The site on this Pieridae BPTI/Kunitz inhibitor domain-containing protein poses a mixed chemical problem. Its strands and loops present aromatic and aliphatic side chains alongside positive charges and polar backbone groups. A binder has to cover the greasy parts while compensating the polar groups for any water it displaces.

Target sequence: MLKTGIIFFCIASYVSSSVNKTKEIEDKELMNVDSNMACKMQPNGYDCSGKGKFTPVFYYDILLEDCKTTYIGQCPYQFNTYDNLRTCYEACRDCTRKEIKGNISPKVYCRLQPDFGRCNSYHPMWFFDLSTRSCKGFSYSGCGGNVNRFDTHQDCVAACSELI

Starting minibinder, 87 residues: MSEEEFYVLTEEDVEEVAKELGTEIDSFPPFGTQVTLKSYREITEEELRKALSKYGEVEVKRLVEDEWYVRVVKGKKQAHIYVDIIR

Modelled complex:
Amino acid sequence: MLKTGIIFFCIASYVSSSVNKTKEIEDKELMNVDSNMACKMQPNGYDCSGKGKFTPVFYYDILLEDCKTTYIGQCPYQFNTYDNLRTCYEACRDCTRKEIKGNISPKVYCRLQPDFGRCNSYHPMWFFDLSTRSCKGFSYSGCGGNVNRFDTHQDCVAACSELI
Amino acid sequence: MSEEEFYVLTEEDVEEVAKELGTEIDSFPPFGTQVTLKSYREITEEELRKALSKYGEVEVKRLVEDEWYVRVVKGKKQAHIYVDIIR
């Protein structure tokens, strides 16, 4: 009786505490993305509101190493989005000089722009595309890049499932 | 090999391919040999080969239900074309 009651009581307390901590951790990680990481992220063009409202923005394209335009949806977290070309250059012009360190969570690394690298090999791989909430193929060069890169479609879907 | 040895298609070539297939260019980085095209209709393997064979040897593969991969090889240079089918 006491053993069973203690286990039941502890399980109930644990579940409540875990839900609160999980939500707080998610918010803190996305809210604390630094400027170098932000410049390497995909603008989010998904129609999060379902109302077909999109805003034109500038963003830094890591493959072009230049700023260009796109449209973003009404999503709670937007990174790599700037009102004008000057602000985009000022924020991001040195961004490709630093690599992304590992040990970031799927909430962050599934939002990274795919980075082909600059070697001379070709490896068919997959990345998560935030604006379509789907995994797409790309050709990885064999060096460099980031962790938004998966050997199979299934691995990509599994890793980024919380954002689908 | 240098990054310049990977170019098979010029910007003009990619624009011509996209027009011939009736697709939109989604991604074409200037230093890459990789292109992503979007199609709002199904595209056949025959159409892909017809549009791309003049640029080199072509390998066509259906990756998943809504994406084609095409690899074009000419000498030491390669291009990679992904065609996304939007349904």

Every structure and outcome here reflects a computational prediction of the interface, not a measurement. Each variant is made from and compared with the reference, the best design so far. Mutations are always in the binder.

## Variant 1

Q: Would D84S likely compromise the binder's hold on the target?

A: Yes, the predicted hold is far weaker. Binder strand residue D84 rests against target K136, and with serine no reliable binding pose emerges. Losing a negative charge beside the lysine may be the cause.

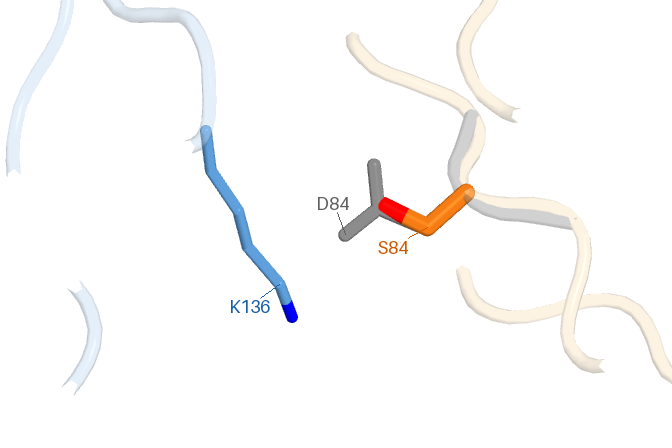
D84S near target K136, with the old side chain gray, the new one orange and the target's residues blue. Throughout, dashed lines are the polar contacts of just the one model drawn; the text counts only contacts that most of the models share.

## Variant 2

Q: Good or bad for binding: E3Y+Q78W?

A: Very bad, by prediction. Neither the binder's loop residue E3 nor its strand residue Q78 consistently touches the target, yet with both made aromatic the pose becomes uncertain. The contacts do not explain this, and neither mutation can be blamed alone.

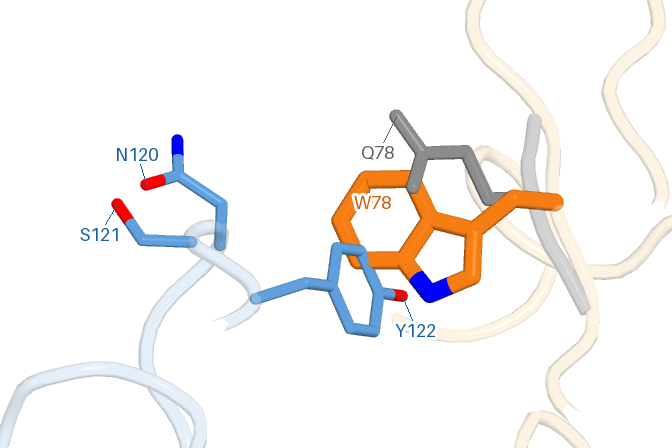
Q78W with target N120, S121 and Y122.

## Variant 3

Q: Does P29V reduce the binder's affinity?

A: No, predicted affinity increases. Proline at this binder strand position only grazes target L63 and F116, whereas valine settles against both. Better hydrophobic packing plausibly outweighs the contacts lost elsewhere, binder F6 with target N120 and binder Q34 with target F138. P29V joins the reference.

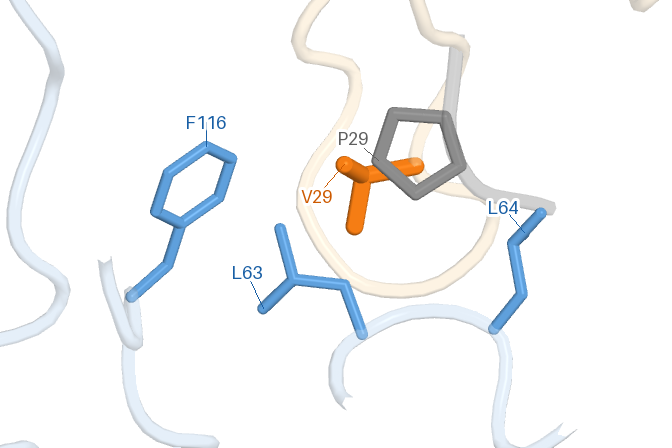
P29V with target L63, L64 and F116.

## Variant 4

Q: Which bin fits Y82F: stronger binder, weaker binder, or no change?

A: A much weaker binder, as modelled. Binder strand residue Y82 lies against target G137 and F138, hydrogen bonding to the backbone of F138 and S139 and to the S139 side chain. Phenylalanine lacks only the hydroxyl yet gives no dependable pose, suggesting that this group helps anchor the interface.

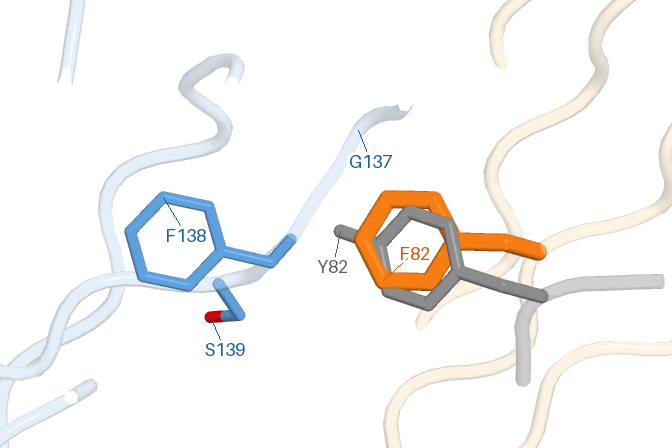
Y82F with target G137, F138 and S139.

## Variant 5

Q: Assume Y82T is introduced. Is binding predicted to drop?

A: Yes, it is predicted to drop sharply, with no convincing pose. Threonine has a hydroxyl but is probably too short to reproduce tyrosine's contacts along target G137 to S139.

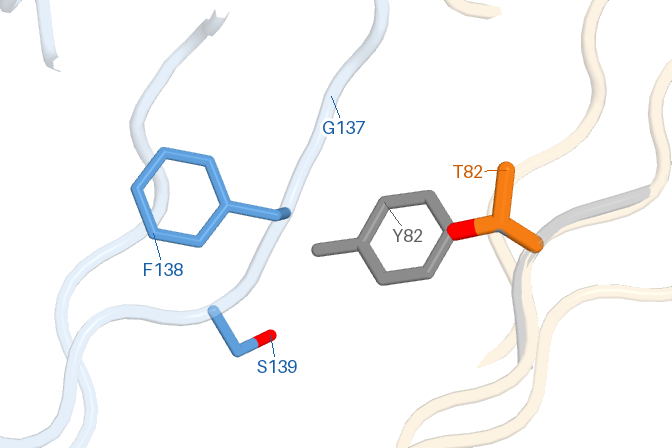
Y82T with target G137, F138 and S139.

## Variant 6

Q: Rate H80W: helps, hurts, or neutral?

A: It hurts predicted binding greatly. Binder strand residue H80 nestles against target Y122 and S139. With tryptophan the binder cannot be placed reliably, perhaps because the larger ring system does not fit.

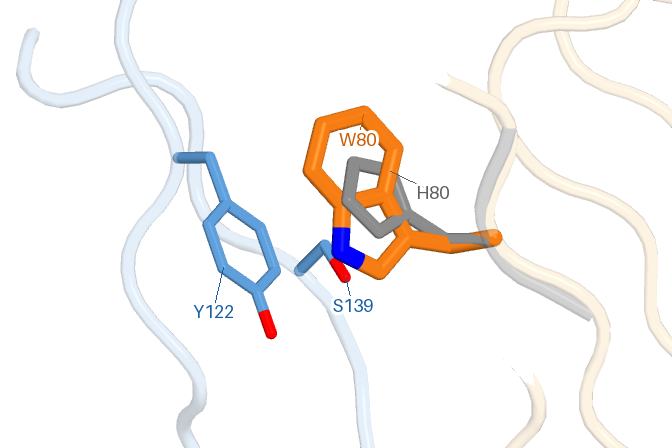
H80W with target Y122 and S139.

## Variant 7

Q: Would V29N+Q78A likely compromise the binder's hold?

A: Yes, the modelled hold weakens. Binder N29 keeps target F116 but loses target L63, and A78 gives up a faint contact with target Y122, although binder F31 now meets target R118. Polar asparagine may suit the hydrophobic patch poorly, but the mutations' effects cannot be separated.

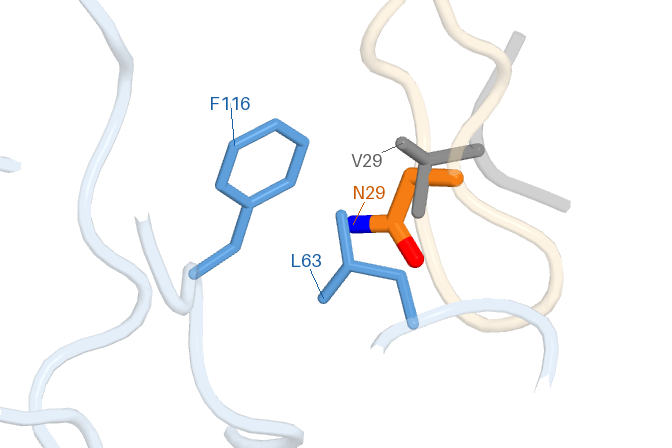
V29N with target L63 and F116.

## Variant 8

Q: Good or bad for binding: F31L?

A: Neither, as predicted binding is about the same. This binder loop position makes no lasting target contact as phenylalanine or leucine, so there seems little to lose. The reference keeps F31.

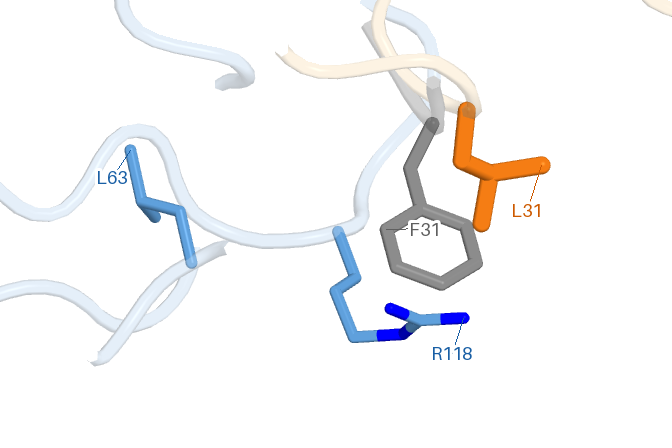
F31L with target L63 and R118.

## Variant 9

Q: Does L63A+D66A reduce the binder's affinity?

A: Yes, computed affinity falls steeply. Binder strand residue L63 leans on target W126, and binder loop residue D66 forms a salt bridge with target K136. The alanines offer neither bulk nor charge, and no trustworthy pose remains. Either loss, or both, could be responsible.

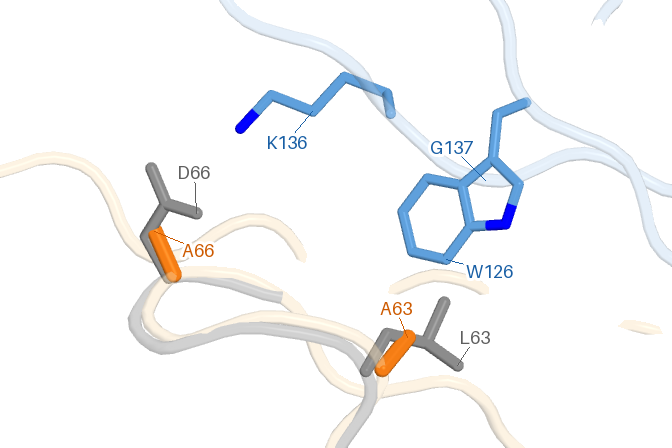
L63A+D66A with target W126, K136 and G137.

## Variant 10

Q: Which bin fits F31H: stronger binder, weaker binder, or no change?

A: Essentially no predicted change. Histidine brushes target R118, C119 and N120, where phenylalanine has no steady contact, but the touch is apparently too light to matter. The reference stands.

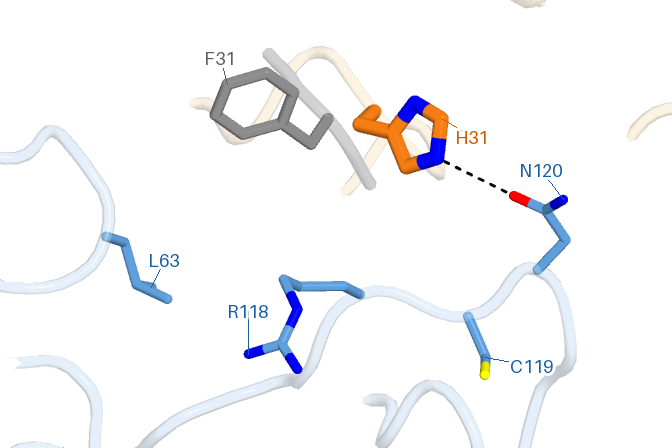
F31H with target L63, R118, C119 and N120.

## Variant 11

Q: Assume Y82L is introduced. Is binding predicted to drop?

A: Yes, a large drop is predicted, and the pose is unresolved. Leucine is hydrophobic, but probably cannot replace tyrosine's flat ring or its hydrogen bonding at target F138 and S139.

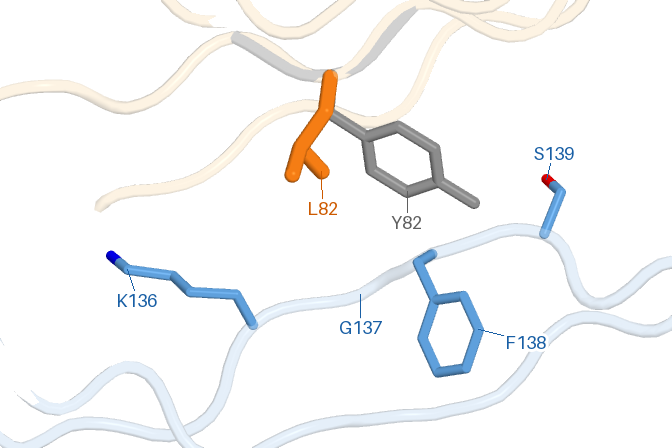
Y82L with target K136, G137, F138 and S139.

## Variant 12

Q: Rate E67Q: helps, hurts, or neutral?

A: It helps predicted binding. At this binder strand position, glutamine keeps glutamate's contact with target K136 and its hydrogen bond to the target G137 backbone, and adds packing against G137. A neutral amide may be easier than a carboxylate to bury beside backbone, even near a lysine. E67Q joins P29V in the reference.

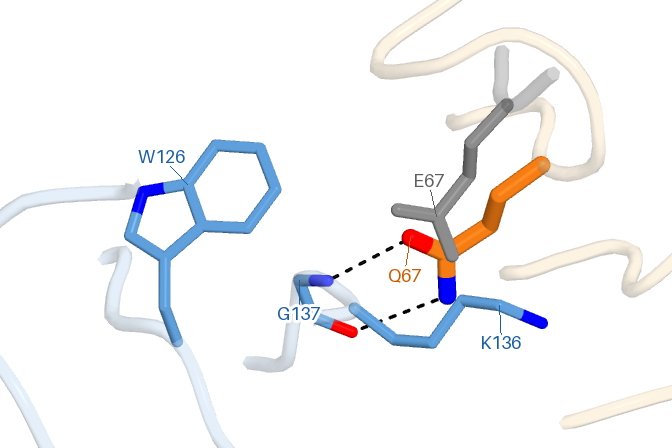
E67Q with target W126, K136 and G137.

## Variant 13

Q: Would Y82L likely compromise the hold of this updated reference?

A: Yes, severely, according to the prediction. Binder Y82 now also presses against target S139 while keeping its hydrogen bonds. Leucine again leaves no reliable pose, so E67Q does not appear to compensate.

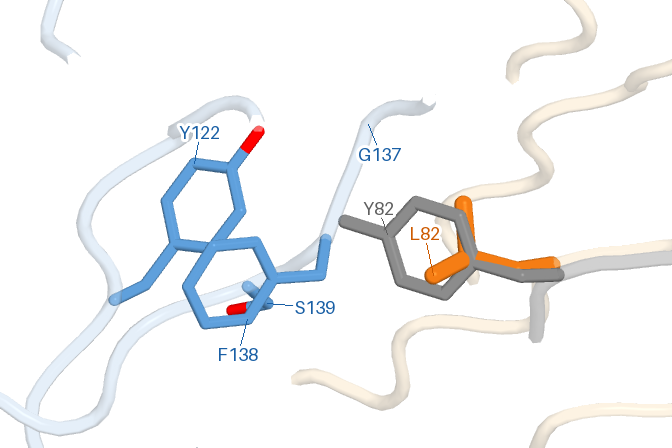
Y82L with target Y122, G137, F138 and S139.

## Variant 14

Q: Good or bad for binding: Y82D?

A: Very bad, as computed, with no settled pose. Aspartate removes the ring that covers target G137 to S139 and brings a charge that is probably costly to bury there.

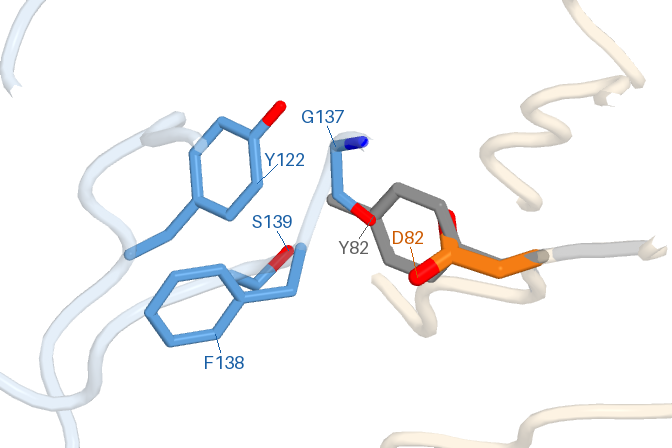
Y82D with target Y122, G137, F138 and S139.

## Variant 15

Q: Does Y82S reduce the binder's affinity?

A: Yes, predicted affinity decreases greatly, and the binder's placement is uncertain. Like threonine, serine offers a hydroxyl without a ring. The contacts with target G137 to S139 seem to need both.

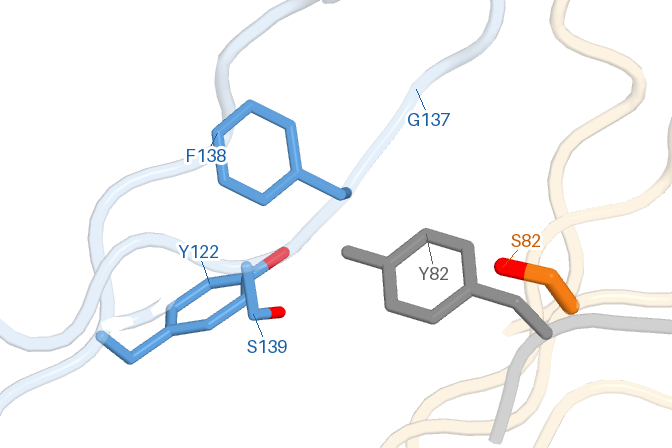
Y82S with target Y122, G137, F138 and S139.

## Variant 16

Q: Which bin fits F31S: stronger binder, weaker binder, or no change?

A: No appreciable change is predicted. In this reference binder F31 only skims target R118, C119 and N120, and serine lets go of them at little apparent cost. F31S is not carried forward.

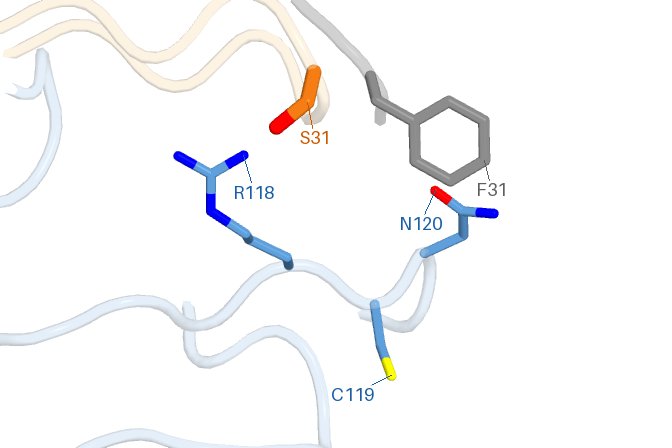
F31S with target R118, C119 and N120.

## Variant 17

Q: Assume G32N+T33Q is introduced. Is binding predicted to drop?

A: No, it is predicted to rise greatly. Binder loop residue G32 has no stable target contact, whereas N32 lies against target F116 and hydrogen bonds to the target G117 backbone. Binder strand position 33 engages the target steadily in neither design, while binder V29 renews its packing against target L63. The contacts point toward N32, but no variant isolates it. Both mutations join the reference.

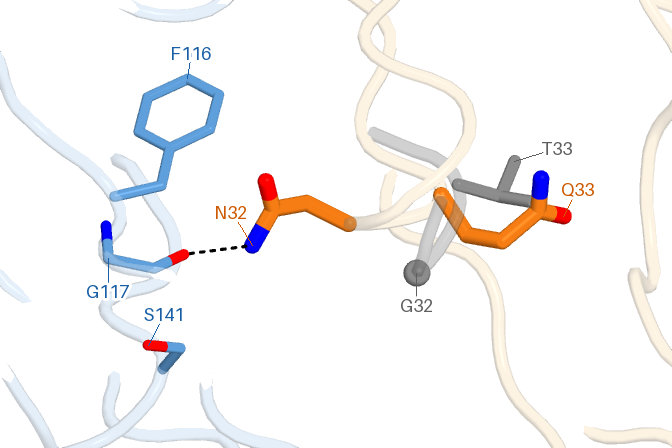
G32N+T33Q with target F116, G117 and S141.

## What this target wants

The best design overall carries P29V+G32N+T33Q+E67Q. Its interface is modelled with confidence, and it is predicted to bind far better than the start.

Final sequence: MSEEEFYVLTEEDVEEVAKELGTEIDSFVPFNQQVTLKSYREITEEELRKALSKYGEVEVKRLVEDQWYVRVVKGKKQAHIYVDIIR

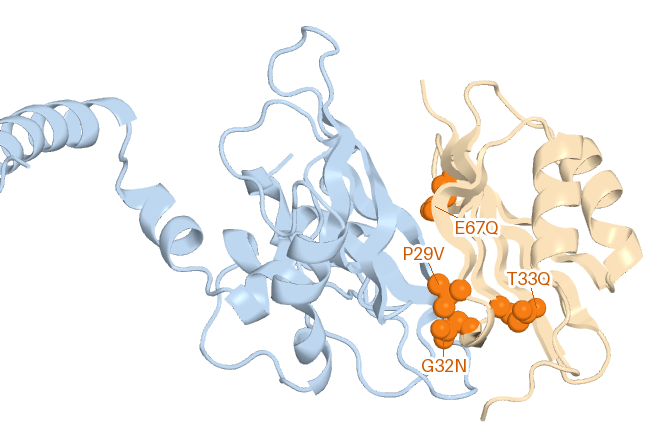
The whole final complex, with the target pale blue, the binder pale orange and side chains that differ from the start as orange spheres.

The predictions favor hydrogen bonds to the target's backbone, surrounded by close packing. Along target G137 to S139, that means tyrosine at binder position 82 and glutamine rather than glutamate at 67, with binder Q34 also bonding to the backbone. Around target L63, F116 and G117, they favor hydrophobic valine at binder position 29, and asparagine at 32 together with glutamine at 33.

The modelled interface also sets the binder's aliphatic L63 and V64 against target W126, its acidic D66 against target K136, and its Y69 and H80 rings against target Y122. Binder Q34, V64 and Y69 are never varied, so their importance is inferred from contacts alone. Binder position 31 tolerates leucine, histidine and serine.

The predictions argue against replacing binder Y82, even with phenylalanine, enlarging H80 to tryptophan, or trading acidic D84 for serine. They also disfavor E3Y+Q78W, V29N+Q78A and L63A+D66A, each judged only as a pair.